Side-chain swaps in a nanobody against a DUF3039 domain-containing protein

The starting design is a 125-residue nanobody that sits with all three binding loops, CDR1, CDR2 and CDR3, against a DUF3039 domain-containing protein. Every structure and binding outcome described here is a computational prediction, with nothing measured.

Target sequence: MNGARRKAQSAISKGKCVSLAGLPIGCGKTVDPNKEFKNELSRREYGISGLCQSCQDKFDDMFSD

Starting nanobody: QVQLVESGGGLVQAGGSLRLSCAASGRTSRTYSVGWFRQAPGKEREFVAAIDLLRGITYYADSVKGRFTISRDNAKNTVYLQMNSLKPEDTAVYYCAASRVPSDDISDFYDADYWGQGTQVTVSS

Modelled complex:
């Protein structure tokens, strides 16, 4: 498991969005997984990447089709 | 699940060019970086190039700088490796790899979540 994955898992265990310095996503805010996510796909994505809903939305806006 | 499919490999003479493609297929999923690695028989897999999809920043191994260019296609989840001025020592199986975890550290490219099956590049002298 690389450093990025460890950071994501640590943030998830603490109920936070992963913090990524110098990037447009990864904000470090507190996440309530029962209320944060608009759908199950987004909630599962948080369990992998550690990104809150707003950070997932920012990425999708940057690269959505 | 994301499946990565490399294409564009083949046999080429020294000094020639090839363009490799790495396409994502299957269910839609987020990938935050794509890298190319290569492995020659009897050697360790080595990093070739990577692109950070968040900022578009590119990284290259010293052995390929100025000859190879990594880029992405706006229309699809496709990343290219343009290989120019090919040498016999570039002969290898080339793998693309992708990460589902955003990263601010280049070392994370070496431990990607998804790997393609590889495409053979053979450069004859």
């Amino acid at each position: 498991m690389n450093g990025a994955r460890r950071k994501a898992q640590s943030a998830i265990s603490k109920g936070k969005c992963v913090s990524l310095a110098g990037l447009p996503i990864g904000c470090g805010k507190t996440v309530d997984p029962n209320k944060e996510f608009k759908n199950e796909l987004s909630r599962r994505e948080y369990g992998i990447s550690g990104l809150c809903q707003s950070c997932q939305d920012k990425f999708d806006d940057m690269f959505s089709d | 699940q994301v499946q990565l499919v490399e294409s564009g490999g083949g046999l080429v003479q020294a000094g020639g060019s090839l363009r490799l493609s790495c396409a994502a297929s299957g269910r839609t999923s987020r990938t935050y970086s794509v890298g190319w690695f290569r492995q020659a028989p009897g050697k360790e897999r080595e990093f070739v190039a990577a692109i950070d999809l968040l900022r578009g920043i590119t990284y290259y191994a010293d052995s390929v700088k100025g000859r190879f260019t990594i880029s992405r296609d706006n229309a699809k989840n496709t990343v290219y490796l343009q290989m120019n001025s090919l040498k016999p020592e570039d002969t290898a199986v080339y793998y693309c790899a992708a990460s589902r975890v955003p990263s601010d550290d280049i070392s994370d490219f070496y431990d990607a979540d998804y790997w393609g099956q590889g495409t053979q590049v053979t450069v004859s002298s």

Numbering runs sequentially along each chain and follows no antibody scheme. In CDR1, Arg30 forms a salt bridge with target Asp60, while Tyr32 lies among target Ile25, Ser49, Leu51 and Phe59. CDR2 rests on a hydrophobic surface that includes target Leu23 and Phe63. CDR3 pairs Arg100 with target Glu45 and brings its aspartates to the target's N-terminal helix, near Arg5 and Lys7. Each variant swaps residues in the nanobody and is judged against the current lead, the best design so far.

What happens with p.Thr31Ile/p.Tyr32Phe in CDR1? Predicted binding is about the same, so the starting design stays. Residue 31 only grazes target Phe59 in either form. Phe32 keeps the tyrosine's packing but has no hydroxyl to hydrogen-bond with target Glu45, which suggests that the ring matters more than that bond.

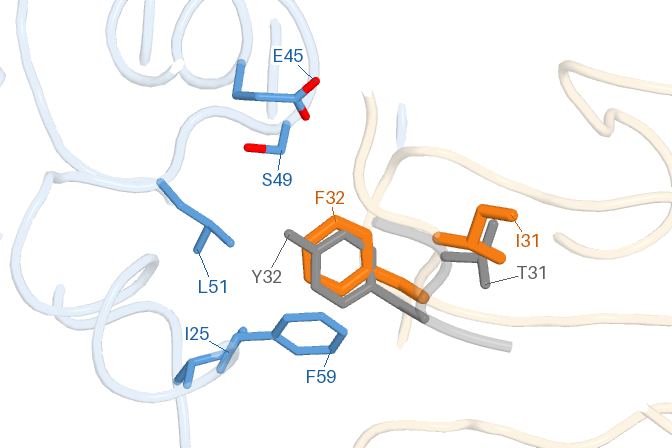
Close-up of p.Thr31Ile/p.Tyr32Phe, with old side chains gray, new ones orange, and target residues, including Glu45 and Phe59, blue. Each close-up shows one of several predicted models, with close polar atoms joined by dashes; only those that persist from model to model count as bonds in the text.

How does p.Asp104Leu/p.Asp111Tyr in CDR3 fare? The pair is predicted to be tolerated and is not kept. Leu104 trades a salt bridge with target Lys7 for contact with target Leu20 and Leu23. Tyr111 still lies against target Asn2 but loses the hydrogen bonds to it. New hydrophobic contact may offset the polar losses.

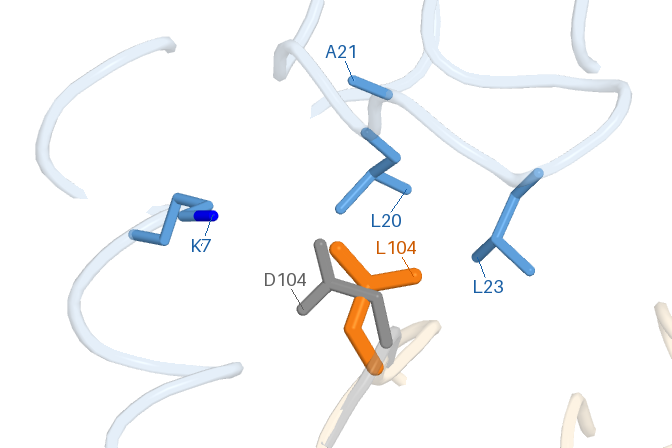
The p.Asp104Leu swap with target Lys7, Leu20 and Leu23.

What about removing a CDR3 charge with p.Asp108Asn? It is predicted to be harmless, and the current lead stands. Asp108 hydrogen-bonds to the backbone of target Gly3 and Ala4, whereas Asn108 merely brushes target Asn2. The contacts do not explain why this costs so little.

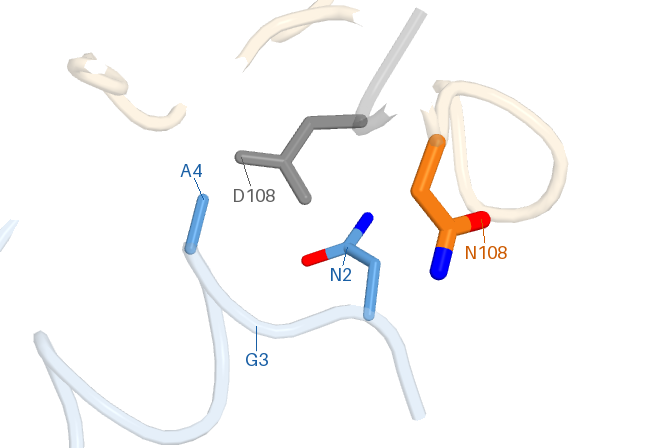
The p.Asp108Asn swap with target Asn2, Gly3 and Ala4.

Does p.Thr31Ile/p.Pro102Ile change anything? Predicted binding holds level, and neither swap is adopted. In CDR3, Pro102 touches target Leu20, Ser49 and Leu51; isoleucine leaves the serine and adds target Val18 and Leu23. Residue 31 remains peripheral. This largely nonpolar patch seems to accept either side chain at 102.

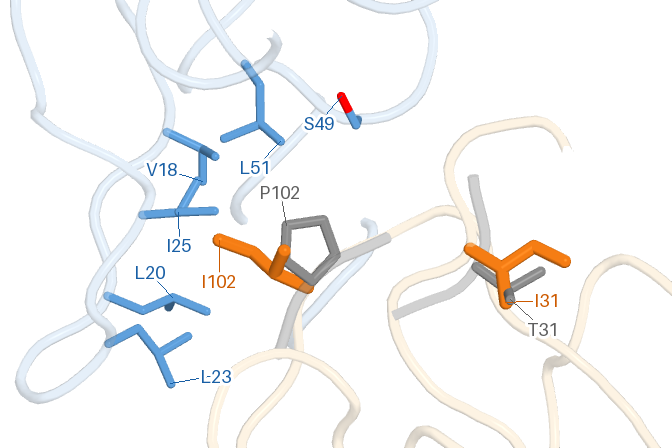
The p.Thr31Ile/p.Pro102Ile swaps with target Val18, Leu20, Leu23 and Leu51.

What comes of p.Val101Met/p.Asp113Tyr in CDR3? There is no clear predicted gain or loss, so the current lead remains. Met101 meets target Ala4 and Arg5 as valine does, while Tyr113 gives up the salt bridge to that arginine. The contacts show no obvious compensation for the missing charge pair.

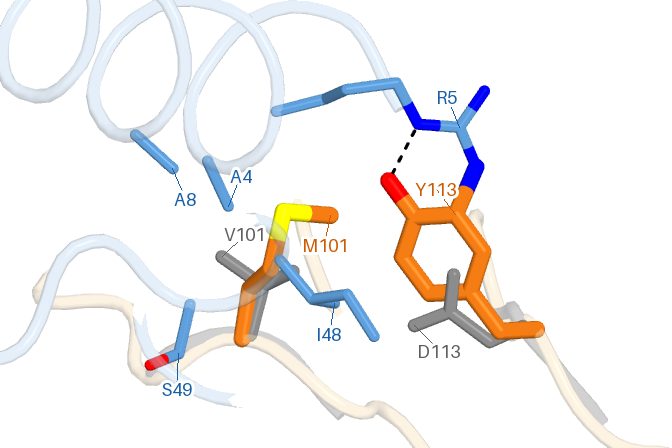
The p.Val101Met/p.Asp113Tyr swaps with target Ala4, Arg5 and Ile48.

And p.Val101Ala by itself? It is predicted to strengthen binding, and this variant becomes the current lead. Alanine keeps valine's contact with target Ala4 and Arg5 using less bulk. Binder Asp104 now reaches target Leu20, and binder Asp113 bonds to the backbone of target Asn2, though some other contacts lapse. A smaller residue may let CDR3 settle more comfortably against the helix.

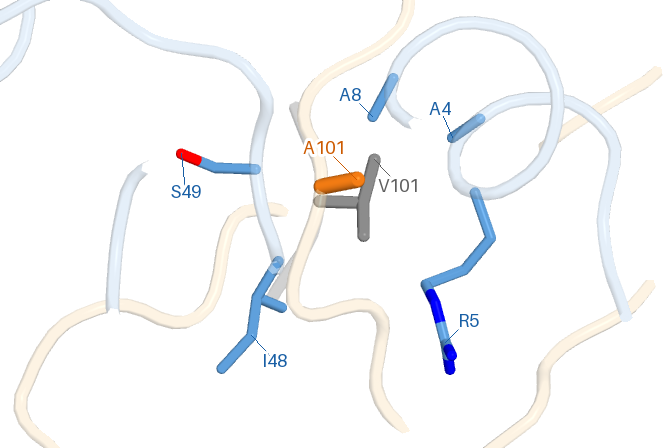
The p.Val101Ala swap with target Ala4, Arg5 and Ala8.

With Ala101 in place, what does p.Ser99Trp/p.Tyr110Glu do? The result is a predicted gain, and both CDR3 swaps join the current lead. Trp99 lies against target Asn2, which serine only skims. Tyr110 has no steady partner, but Glu110 forms a salt bridge with target Arg6. Added surface and an acid facing a basic helix are both plausible benefits, and their shares cannot be separated.

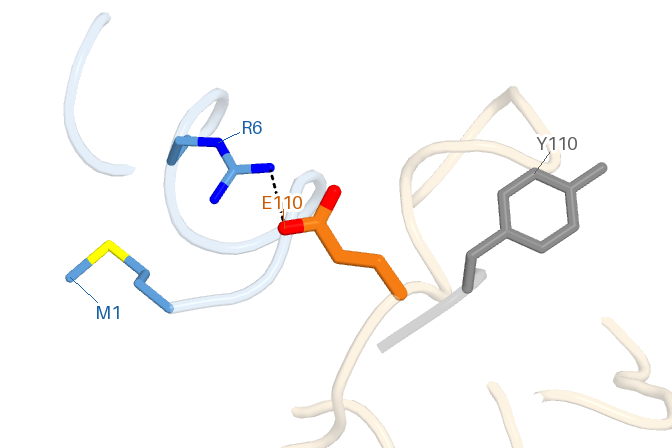
The p.Tyr110Glu swap with target Met1 and Arg6, the old binder overlaid on the new pose.

What follows from p.Arg30Lys in CDR1? The swap is predicted to be tolerated, and arginine stays. Lysine loses the hydrogen bond to target Gln56 but keeps the salt bridge with target Asp60 and lies along target Glu45 and Phe59. Either long, positive side chain appears to suit this acidic neighborhood.

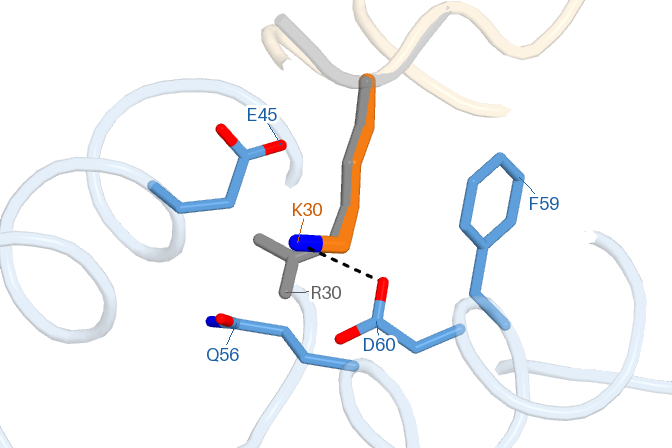
The p.Arg30Lys swap with target Glu45, Gln56, Phe59 and Asp60.

How about p.Thr31Val/p.Tyr32Thr in the same loop? Predicted binding is weaker, and the variant is set aside. Val31 is as marginal as threonine, while Thr32 retains target Phe59 but no longer reaches target Ser49 or Leu51. Loss of the ring's broad packing is the likelier cause, although the swaps come together.

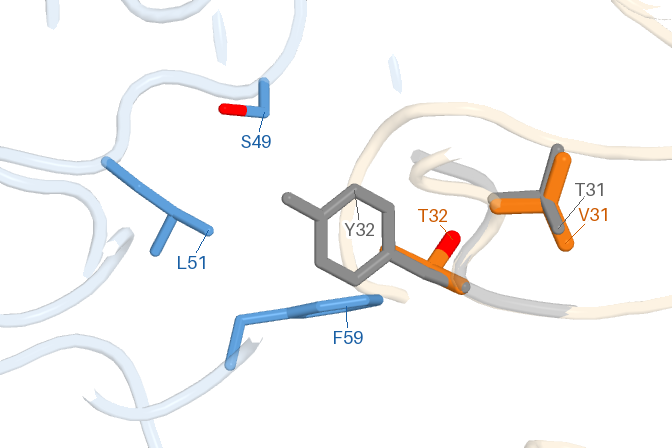
The p.Thr31Val/p.Tyr32Thr swaps with target Ser49, Leu51 and Phe59.

What would you expect of p.Ala101Tyr? It is predicted to be very damaging, so alanine stays. Tyrosine touches more of the target, adding Ala8 and Ile48 to Ala4 and Arg5. Yet binder Trp99 loses target Asn2, and binder Asp108 loses its backbone hydrogen bond with target Gly3. The ring probably wedges the loop out of position, gaining contact at its neighbors' expense.

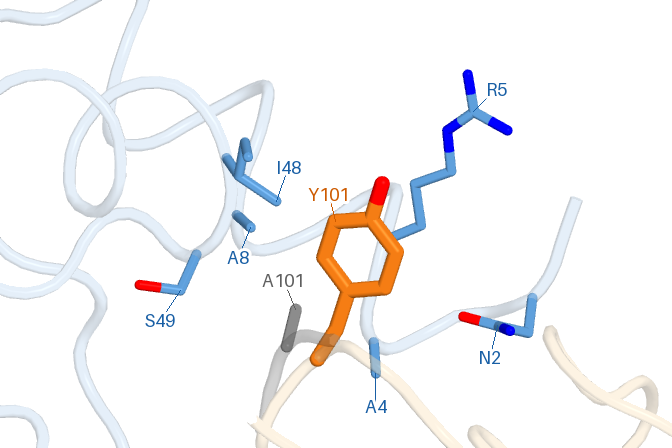
The p.Ala101Tyr swap with target Ala4, Arg5, Ala8 and Ile48.

Where does p.Arg30Tyr/p.Asp111Thr leave the design? It gives a predicted loss and is dropped. Tyr30 packs broadly and hydrogen-bonds to target Gln56 and Asp60, but cannot replace arginine's salt bridge. Residue 111 makes only glancing contact before and after. The missing positive charge may be responsible, though binder Arg55 and Trp99 also lose contacts.

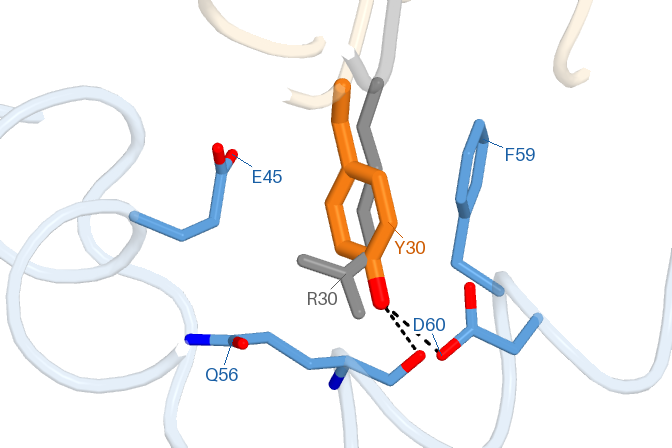
The p.Arg30Tyr swap with target Glu45, Gln56, Phe59 and Asp60.

What is the effect of p.Asp111Leu/p.Asp113His in CDR3? It is predicted to weaken binding greatly, and both aspartates stay. Residue 111 remains at the fringe. His113 still touches target Arg5 but loses the salt bridge to it and the hydrogen bond to target Asn2, and nearby CDR3 contacts loosen. Removing two acids beside a basic helix may be the trouble, since each was replaced in a tolerated pair earlier, albeit in the starting design.

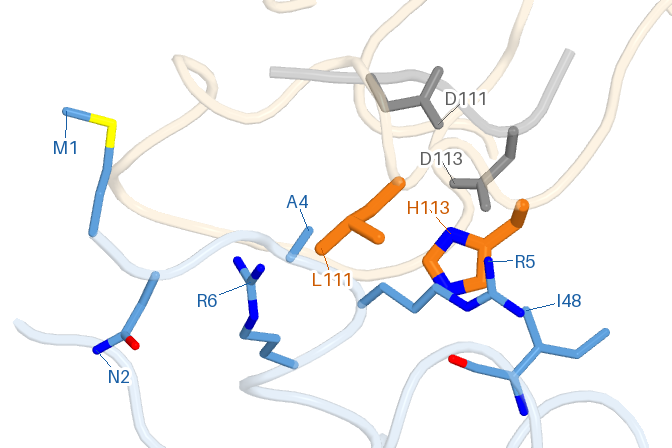
The p.Asp111Leu/p.Asp113His swaps with target Met1, Asn2 and Arg5.

How does the current lead respond to p.Asp104Tyr/p.Ala112Asn? Predicted binding is far weaker, and the pair is discarded. Tyr104 lies against target Lys7 and Leu20 and bonds to the backbone of target Ser19 and Leu20, but the salt bridge is gone. Residue 112 hardly meets target Asn2 either way. CDR2 also loses contacts, so a shifted fit may add to the cost of the lost charge.

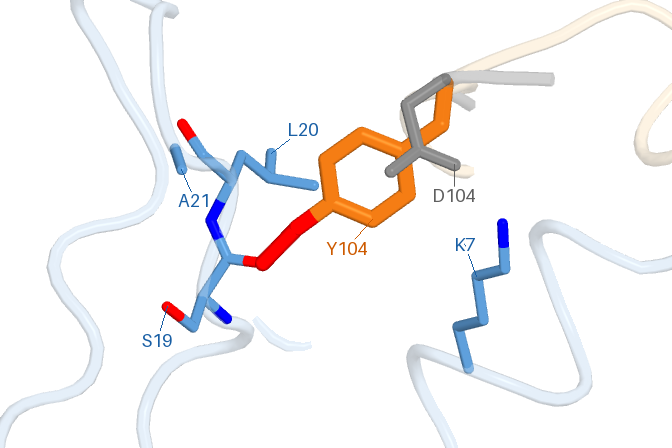
The p.Asp104Tyr swap with target Lys7, Ser19 and Leu20.

What does p.Arg30Glu bring? It is predicted to be harmful, and Arg30 is retained. The links to target Gln56 and Asp60 disappear, and the new carboxylate sits near target Glu45, where repulsion is likely. Together with the lysine and tyrosine variants, this points to a preference for positive charge.

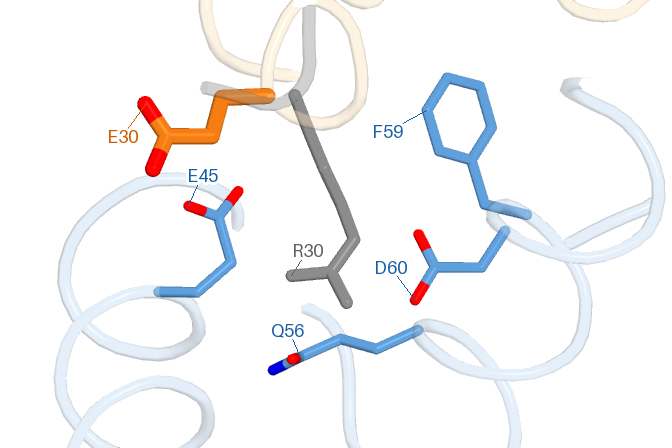
The p.Arg30Glu swap with target Glu45, Gln56 and Asp60.

What about p.Tyr32Leu/p.Arg100Met, spanning CDR1 and CDR3? The predicted loss is large, and the current lead is unchanged. Leu32 keeps target Phe59 but gives up target Ser49 and Leu51. Met100 loses arginine's salt bridge with target Glu45 and only skims target Ile48. Hydrophobic character alone seems a poor substitute for a ring and a charge, though neither swap can be blamed separately.

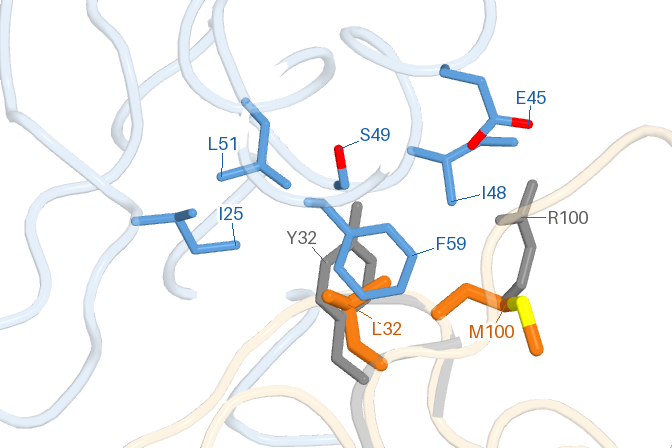
The p.Tyr32Leu/p.Arg100Met swaps with target Glu45, Ile48, Leu51 and Phe59.

How does p.Asp104Leu fare alone, in the current lead? It is predicted to weaken binding and is not kept. Leucine touches target Lys7, Leu20 and Leu23 but forms no salt bridge, and binder Asp108 loses contacts with target Gly3 and Lys7. The same swap was tolerated earlier with a partner in the starting design, so the charge's value apparently depends on the rest of the loop.

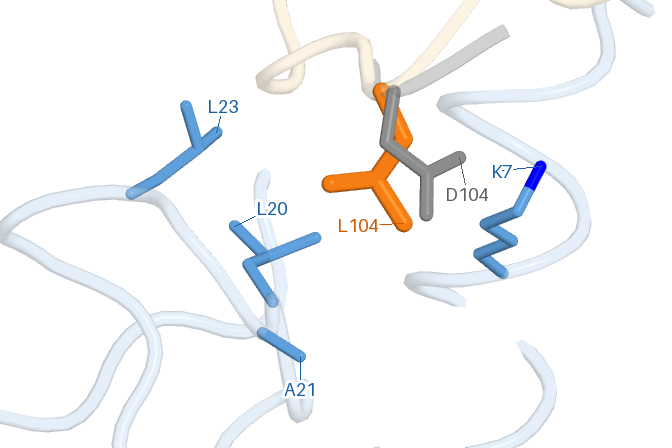
The p.Asp104Leu swap with target Lys7, Leu20, Ala21 and Leu23.

What happens with p.Trp99Gln/p.Ala101Val? This pair is predicted to be highly damaging and is left behind. Gln99 only brushes target Asn2, where tryptophan packs. Val101 touches the same residues as alanine, but CDR2 loses contacts with target Gly22, Pro24 and Met62. The result fits the earlier preference for alanine over valine, and losing the tryptophan may contribute too.

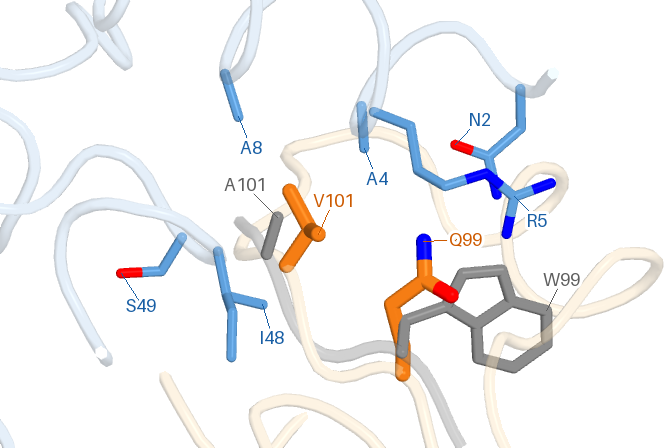
The p.Trp99Gln/p.Ala101Val swaps with target Asn2, Ala4 and Arg5.

And p.Tyr32Gly/p.Asp104Ser? Predicted binding is much weaker, so the current lead holds. No reliable placement emerges for this variant, leaving its contacts unknown. It removes both the ring that covers target Ser49, Leu51 and Phe59 and the acid that pairs with target Lys7, plausibly loosening separate parts of the interface at once.

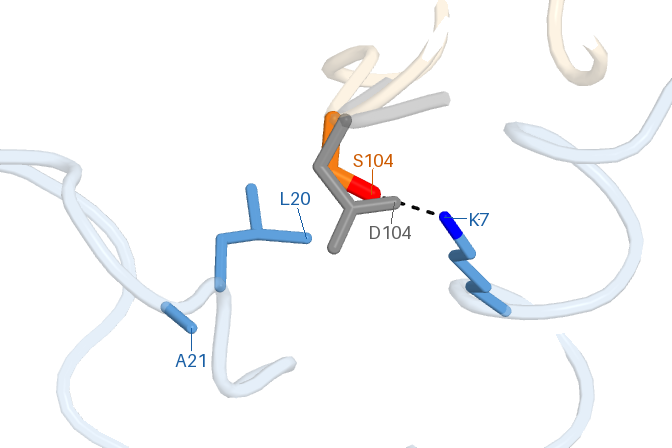
The p.Asp104Ser swap with target Lys7, Leu20 and Ala21.

What comes of p.Thr31Ile/p.Asp52Glu, in CDR1 and CDR2? It is predicted to be strongly advantageous, and the variant becomes the current lead. Asp52 has no steady target contact, whereas the longer Glu52 reaches target Leu23. Ile31 grazes target Phe63 as well as Phe59. Because Ile31 appeared in two neutral pairs, Glu52 or the combination may be responsible, but neither swap is tested alone, and these modest contacts do not explain so large a gain.

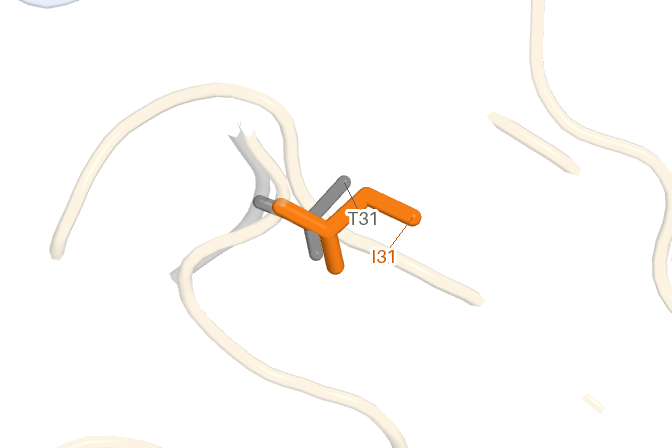
The p.Thr31Ile swap, with no target residue near enough to be drawn.

That variant is the best design overall, with predicted binding far stronger than at the start and a confidently modelled interface. It carries p.Thr31Ile/p.Asp52Glu/p.Ser99Trp/p.Val101Ala/p.Tyr110Glu.

Final nanobody: QVQLVESGGGLVQAGGSLRLSCAASGRTSRIYSVGWFRQAPGKEREFVAAIELLRGITYYADSVKGRFTISRDNAKNTVYLQMNSLKPEDTAVYYCAAWRAPSDDISDFEDADYWGQGTQVTVSS

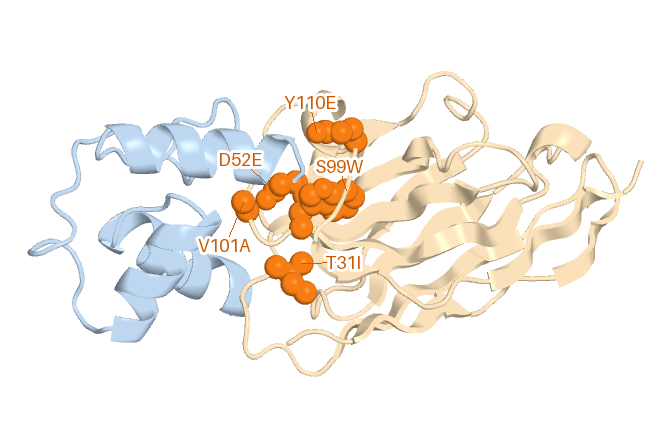
The final complex, with the target pale blue, the binder pale orange and side chains that differ from the start as orange spheres.

What, then, does this target want from a binder? The predictions favor matching its charges region by region. Its acidic side suits arginine or lysine at binder position 30, facing target Asp60, and probably arginine at 100, facing target Glu45. Its basic N-terminal helix suits acids at binder positions 104, 110 and 113, paired with target Lys7, Arg6 and Arg5 respectively; of these, only 104 is tested alone.

The predictions also favor an aromatic ring at binder position 32, over target Ser49, Leu51 and Phe59, and a small alanine at 101, against the helix. Trp99 with Glu110, and Ile31 with Glu52, are best kept as the pairs in which they arrived, while binder Leu53 and Leu54 cover the hydrophobic surface around target Phe63. Binder positions 102 and 108 appear more forgiving, at least in the starting design. The changes to avoid are an acid at 30, a nonaromatic residue at 32, a bulky ring at 101, and trading CDR3's salt bridges for extra packing.